Researcher: The target is a bacterial acylphosphatase: MHIARYFLISGRVQGVGYRYFAMRAANHYQLSGYVRNLISGQVEIIVEGQREAIEGFKKELAAGPYHAQVVQLEEKVLEISGRYQGFRIDY

The starting design is a 91-residue minibinder: GKVKDYVFGGGNKDLSVFAVKKGDRLVVRIDLKKAKTQKEYIFPVPEDESVEDLKDIVYYLVDMYVEEVKKKMPNIKISPDFKLTVKEVER

Co-folded model of the target and the binder:
């Protein structure tokens, strides 16, 4: 089932390789969307793709790369937009 | 943002990393001492990229290279525990 999700990642997650980690994971799971750093210090992610792939991706996001410390992962259901080609880092 | 150039350094007993951001390029050299191997990445970046975003890239590339080498040498121990330092390059 093709779905869309918003993730908000809190913790020590900026300047530690998190966005590129997320992009690598999203590409592995063939997901489209974006990741970006927020001024709040959080990381924002939107993904579209297969439900099972997004569940695996979410587990990767919760773990993060070595230098990250994920304190909270908030998830929201989105309507599919269909506007993303591939997954990119949005600055 | 203002266009600035930077030098990054870091490492531990198992690895060293050295990176230079000049203009729109980030060059990252990683030496894995016990594995006796090294890799250089040339990564395009905005000319005015922030230090935080640049650190994000460097940490990610170190993690990626360490994972790559561990796949080839599964018994090797490479501590990923290091901090990046940064120095602005004077023109």
């Amino acid at each position: 089932m093709h779905i869309a999700r918003y993730f908000l990642i809190s913790g020590r997650v900026q300047g530690v390789g998190y966005r590129y980690f997320a992009m690598r994971a999203a590409n592995h799971y063939q997901l489209s969307g974006y990741v970006r750093n927020l001024i709040s210090g959080q990381v924002e992610i939107i993904v579209e793709g297969q439900r099972e792939a997004i569940e695996g991706f979410k587990k990767e996001l919760a773990a993060g790369p070595y230098h990250a410390q994920v304190v909270q992962l908030e998830e929201k259901v989105l309507e599919i937009s269909g506007r993303y080609q591939g997954f990119r880092i949005d600055y | 943002g203002k266009v600035k150039d930077y030098v990054f350094g870091g490492g531990n007993k198992d690895l060293s990393v050295f990176a230079v951001k000049k203009g729109d390029r980030l060059v990252v050299r990683i030496d894995l001492k016990k594995a006796k191997t090294q890799k250089e990445y040339i990564f395009p970046v905005p000319e005015d990229e922030s230090v935080e975003d640049l650190k994000d890239i460097v940490y990610y590339l170190v993690d990626m290279y360490v994972e790559e080498v561990k796949k080839k040498m599964p018994n090797i121990k490479i501590s990923p525990d290091f901090k990046l330092t940064v120095k602005e390059v004077e023109r």

Where do they meet?

Modeller: The target offers a loop at G15 to G17, a helix carrying R19, Y20 and R24, and another loop at Y66 and H67. The binder faces these mainly with its first helix and the loop at positions 80 to 82. Every structure and outcome here is computed, not measured in an assay.

Researcher: The first step changes the binder's D to N at position 53, Y to R at 59 and D to L at 81. What happens?

Modeller: Computed binding goes down, so the starting design remains the incumbent. Originally, D53 forms a salt bridge with target R19, Y59 lies against target V16 and H67, and D81 touches target Y66. The variant has no reliable pose, and the three effects cannot be separated.

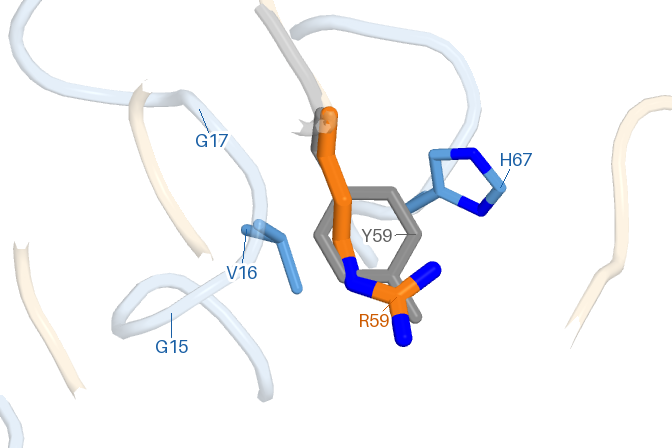
Y to R at position 59 near target V16 and H67, with the old side chain gray, the new one orange and target residues blue. Dashes in these pictures mark polar contacts in a single prediction; the text goes by what most predictions agree on, which may be fewer bonds.

Researcher: What about P to I at position 80, D to P at 81, F to I at 82 and K to E at 83?

Modeller: This is predicted to be advantageous and becomes the incumbent. Both isoleucines keep the backbone hydrogen bonds to target H67, P81 gives up the contact with target Y66, and position 83 still has no steady partner. Binder K55 leaves target G15, while binder D63 gains hydrogen bonds to the target's Y66 backbone and H67. The altered loop may help seat the helix.

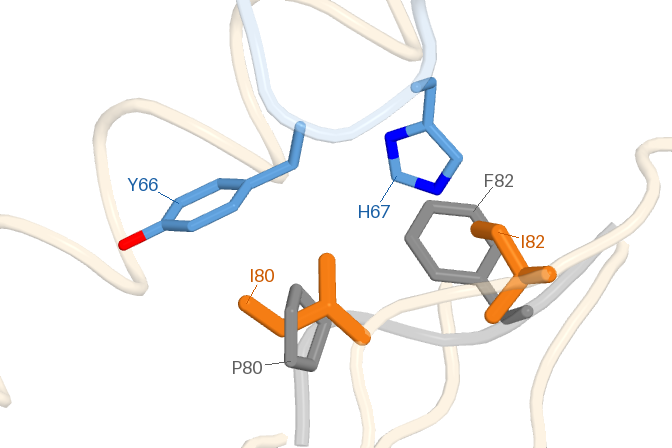
P to I at position 80 and F to I at 82, beside target Y66 and H67.

Researcher: And E to D at position 49, D to E at 56, Y to F at 59 and I to W at 82?

Modeller: Computed binding falls and the pose becomes uncertain, so the incumbent stays. E49 only grazes target Y91, but D56 bonds to the target's V16 and G17 backbone and pairs with its R19. Lengthening that acid, removing Y59's hydroxyl or crowding target H67 with tryptophan could each contribute.

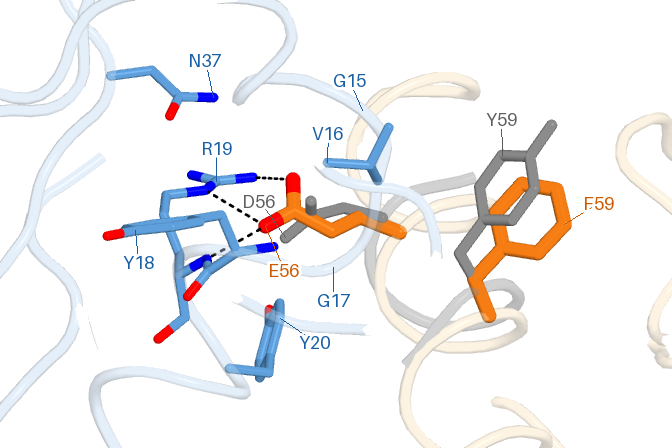
D to E at position 56 and Y to F at 59, near target G15 to Y20.

Researcher: How about D to K at position 53, I to T at 57, D to N at 63 and E to R at 67?

Modeller: The set is predicted to be severely damaging, with no dependable pose. The incumbent's D53 and E67 pair with target R19 and R24, so reversing both charges plausibly causes repulsion. I57's packing on target Y20 and D63's hydrogen bonds are also at stake.

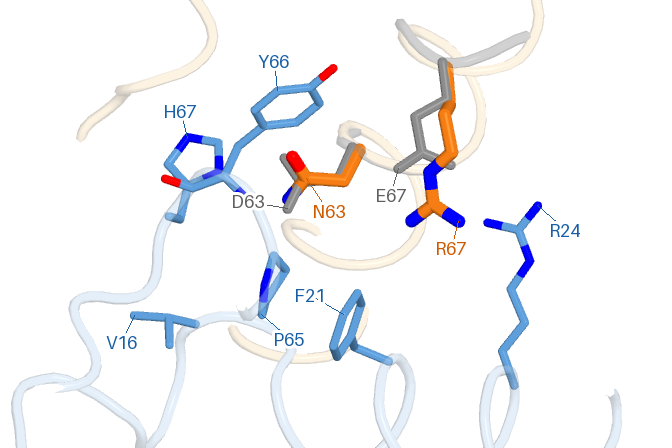
E to R at position 67 and D to N at 63, overlaid on the earlier pose near target R24, Y66 and H67.

Researcher: What follows from Y to R at position 59 with D to S at 63?

Modeller: Computed binding drops sharply, and the variant cannot be placed reliably. Arginine may be a poor substitute for a ring against target G15, V16 and H67, and serine may be too short for D63's hydrogen bonds.

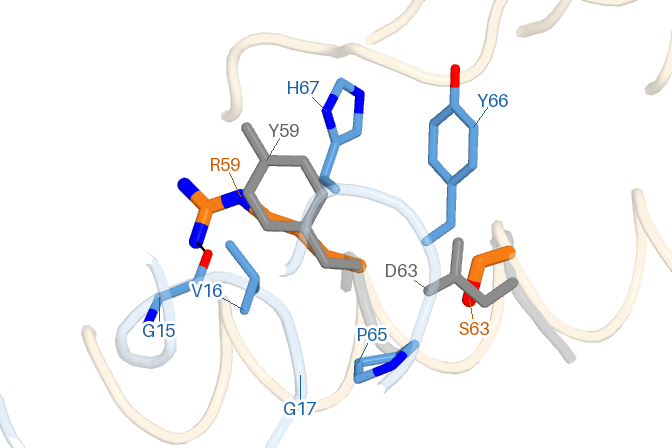
Y to R at position 59 and D to S at 63, near target V16, Y66 and H67.

Researcher: And M to F at position 64 with E to G at 67?

Modeller: Computed binding goes up greatly, giving a new incumbent. M64 hardly reaches target R24, whereas F64 packs against it, as aromatic rings often do with arginine. G67 loses the salt bridge to that arginine and most contact with target Y66. Meanwhile, binder Y60 reaches target G17, and binder D63 adds contacts with target P65 and the H67 backbone. The helix may fit more closely, though neither substitution can be credited alone.

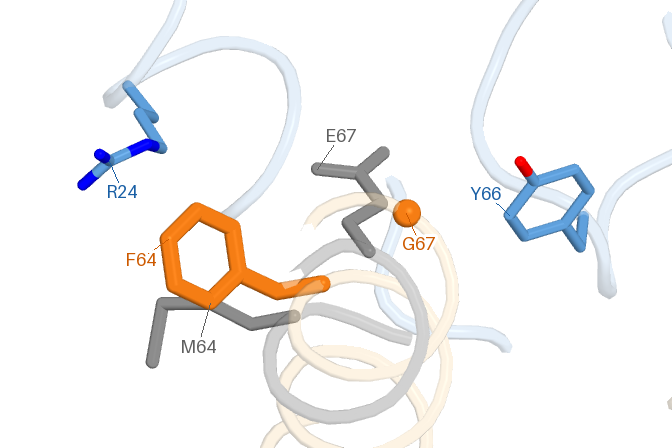
E to G at position 67 and M to F at 64, beside target R24 and Y66.

Researcher: What about I to M at position 57, Y to Q at 59, F to Y at 64 and K to V at 70?

Modeller: They are predicted to be highly damaging, and no trustworthy pose emerges. K70 only brushes target Y66, but the other three pack on target Y20, V16, H67 and R24 between them. Losing the ring at 59 is one possible cause.

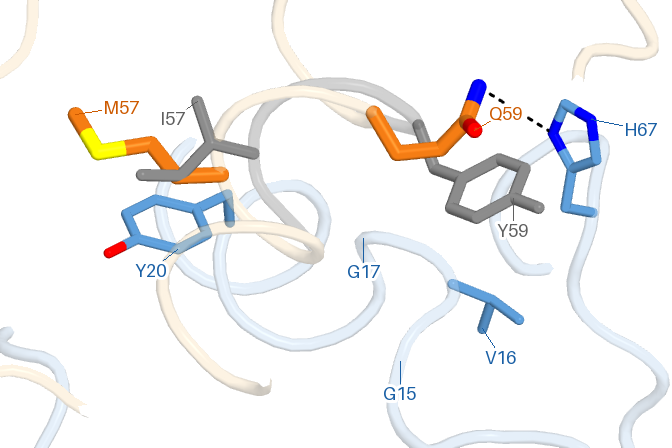
Y to Q at position 59 and I to M at 57, near target V16, Y20 and H67.

Researcher: Suppose E goes to A at position 52, V to N at 62 and K to N at 70?

Modeller: Computed binding falls steeply, leaving no credible pose. The original residues only skim target Q14, H67 and Y66, respectively, so the contacts do not explain this loss.

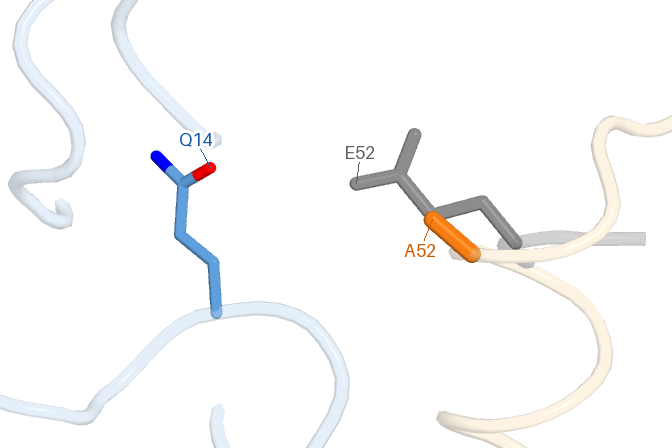
E to A at position 52, beside target Q14.

Researcher: And V to L at position 62, D to Q at 63, F to Y at 64 and P to G at 81?

Modeller: The combination is predicted to be very damaging, with the pose unresolved. V62 and P81 have little target contact, but F64 packs on target R24 and D63 bonds to target Y66 and H67. A longer, neutral glutamine might not reproduce those bonds.

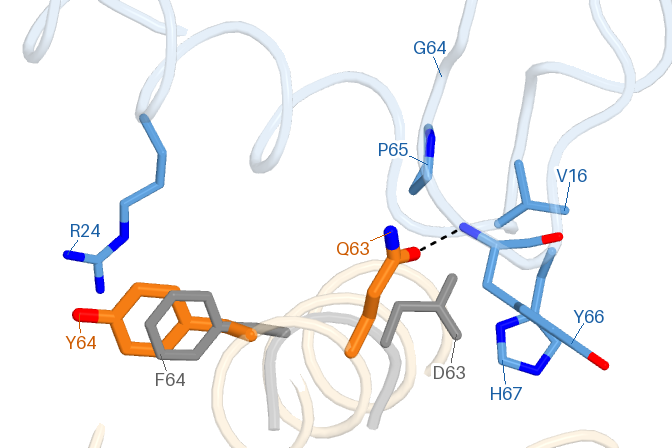
D to Q at position 63 and F to Y at 64, near target R24, Y66 and H67.

Researcher: How does F to L at position 43 fare with F to I at 64?

Modeller: Computed binding goes down a long way, so the incumbent holds. On its strand, L43 loses the packing F43 makes with target Y20, although I64 still meets target R24. Binder D56 and Y59 gain contacts, but Y60 leaves target G17 and D63 stops packing on target P65 and Y66. The smaller side chains may support the interface less well.

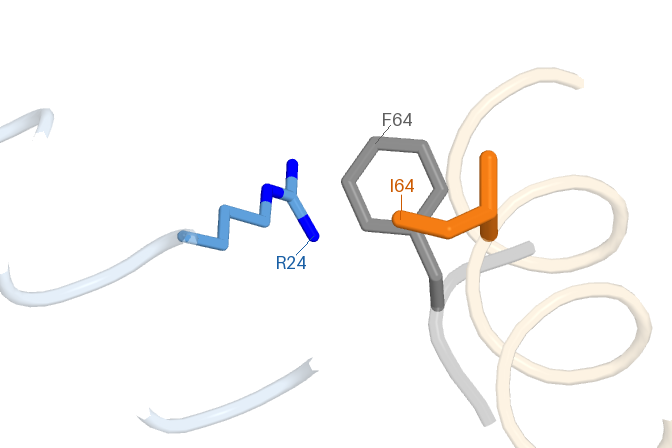
F to I at position 64, beside target R24.

Researcher: What about D to N at position 53, S to N at 79 and T to K at 85?

Modeller: This step is predicted to be advantageous and is carried forward. N53 replaces the salt bridge to target R19 with a hydrogen bond and packs on target Y91. Positions 79 and 85 have no steady target contact before or after, though they could act indirectly. Position 53 apparently needs no charge, which suggests the first step's loss involved its other substitutions.

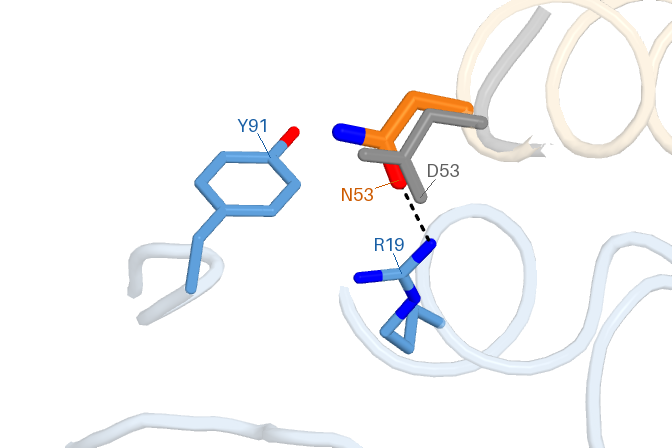
D to N at position 53, beside target R19 and Y91.

Researcher: And D to I at position 56, Y to S at 60, F to Y at 64 and P to Y at 81?

Modeller: Computed binding plunges, and no convincing pose remains. Isoleucine cannot make D56's polar bonds, and serine is unlikely to match Y60's coverage of target G17, Y20, F21 and R24. The other two substitutions may add to the loss.

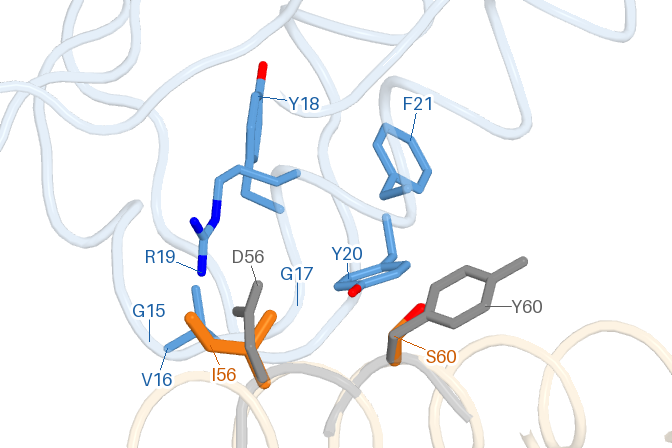
D to I at position 56 and Y to S at 60, overlaid on the earlier pose near target G15 to F21.

Researcher: What if Y goes to E at position 60, F to E at 64 and I to E at 80?

Modeller: That is predicted to be heavily damaging, with no settled pose. Acids might seem suited to target R24, but these replace two rings packed against it and an isoleucine against target Y66. Charge probably cannot make up for that packing.

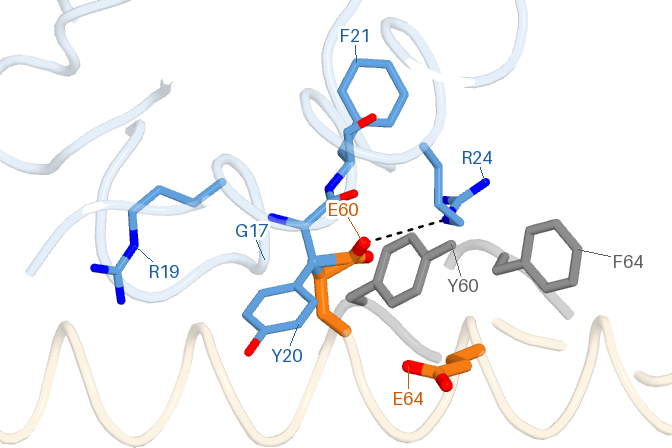
Y to E at position 60 and F to E at 64, near target Y20, F21 and R24.

Researcher: How about G to F at position 67, I to F at 80, P to T at 81 and I to L at 82?

Modeller: Computed binding is much lower. F67 finds no steady partner, F80 keeps the contacts of I80, and T81 grazes target Y66. L82 still packs on target H67 but loses its backbone hydrogen bond. Binder D63 also loses some contact with that histidine, suggesting a looser hold on the target loop.

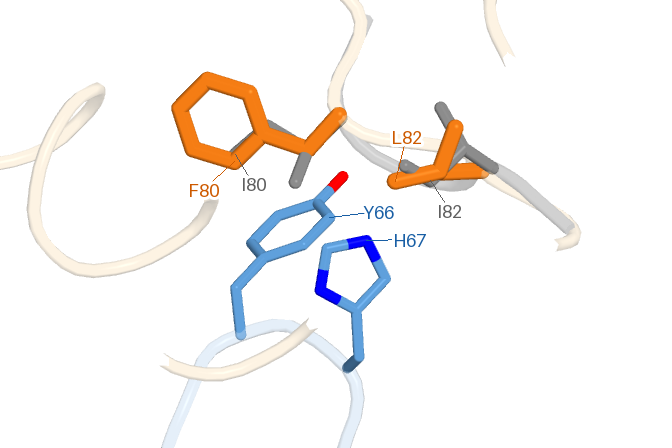
I to F at position 80 and I to L at 82, beside target Y66 and H67.

Researcher: And D to N at position 56 with K to G at 70?

Modeller: The pair is predicted to be strongly damaging, and the pose is uncertain. Asparagine keeps D56's shape but lacks the charge that suits target R19 and the backbone NH groups of V16 and G17. Glycine could also destabilize the binder's helix.

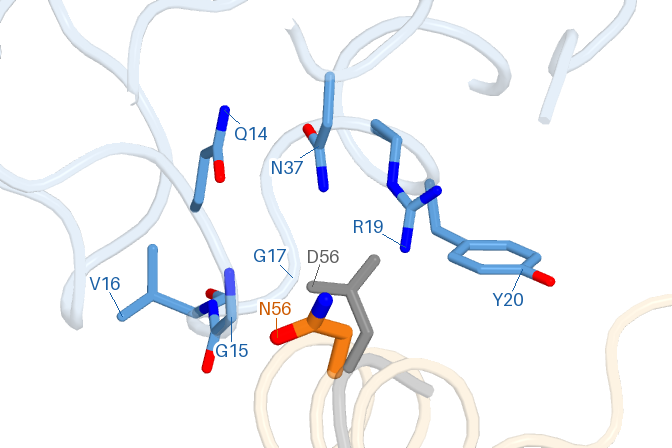
D to N at position 56, overlaid on the earlier pose near target V16, G17 and R19.

Researcher: What about D to E at position 56, I to L at 57 and F to I at 64?

Modeller: Computed binding goes down substantially, and the incumbent stands. E56 keeps the salt bridge, but its backbone partners on the target shift from V16 and G17 to Y18 and R19. L57 and I64 retain their packing, while binder F43, Y60 and D63 each lose a contact. The longer acid may displace the helix, although I64 also appeared in an earlier large loss.

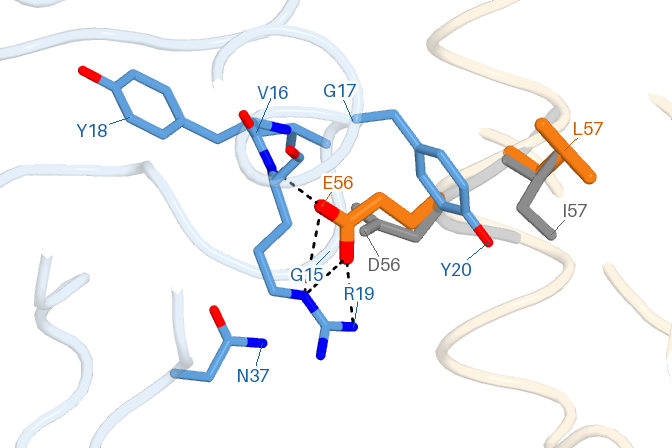
D to E at position 56 and I to L at 57, near target G15 to Y20.

Researcher: Which design comes out best?

Modeller: The one combining steps two, six and eleven, with a confidently modelled interface and far better predicted binding than the start: GKVKDYVFGGGNKDLSVFAVKKGDRLVVRIDLKKAKTQKEYIFPVPEDESVENLKDIVYYLVDFYVGEVKKKMPNIKINIPIELKVKEVER

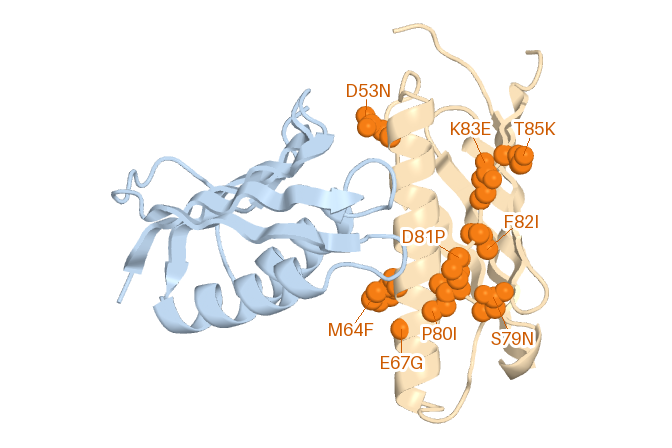
The final complex, with the target pale blue, the binder pale orange and side chains that differ from the start as orange spheres.

Researcher: So what does this target want from a binder?

Modeller: The predictions favor two short acids on the helix: D56 for the target's V16 and G17 backbone and R19, and D63 for its Y66 and H67 loop. Around them, they favor rings at binder positions 43, 59, 60 and 64 and isoleucine at 57, covering target V16, Y20, F21 and R24. Isoleucines at 80 and 82 pack on target Y66 and H67 while hydrogen bonding through the backbone. Neutral asparagine serves at 53, and glycine at 67 works alongside F64.

They disfavor lengthening or neutralizing the two acids, replacing the rings with smaller or charged side chains, and facing the target's arginines with positive charge. Because substitutions always came in groups, these preferences remain inferences.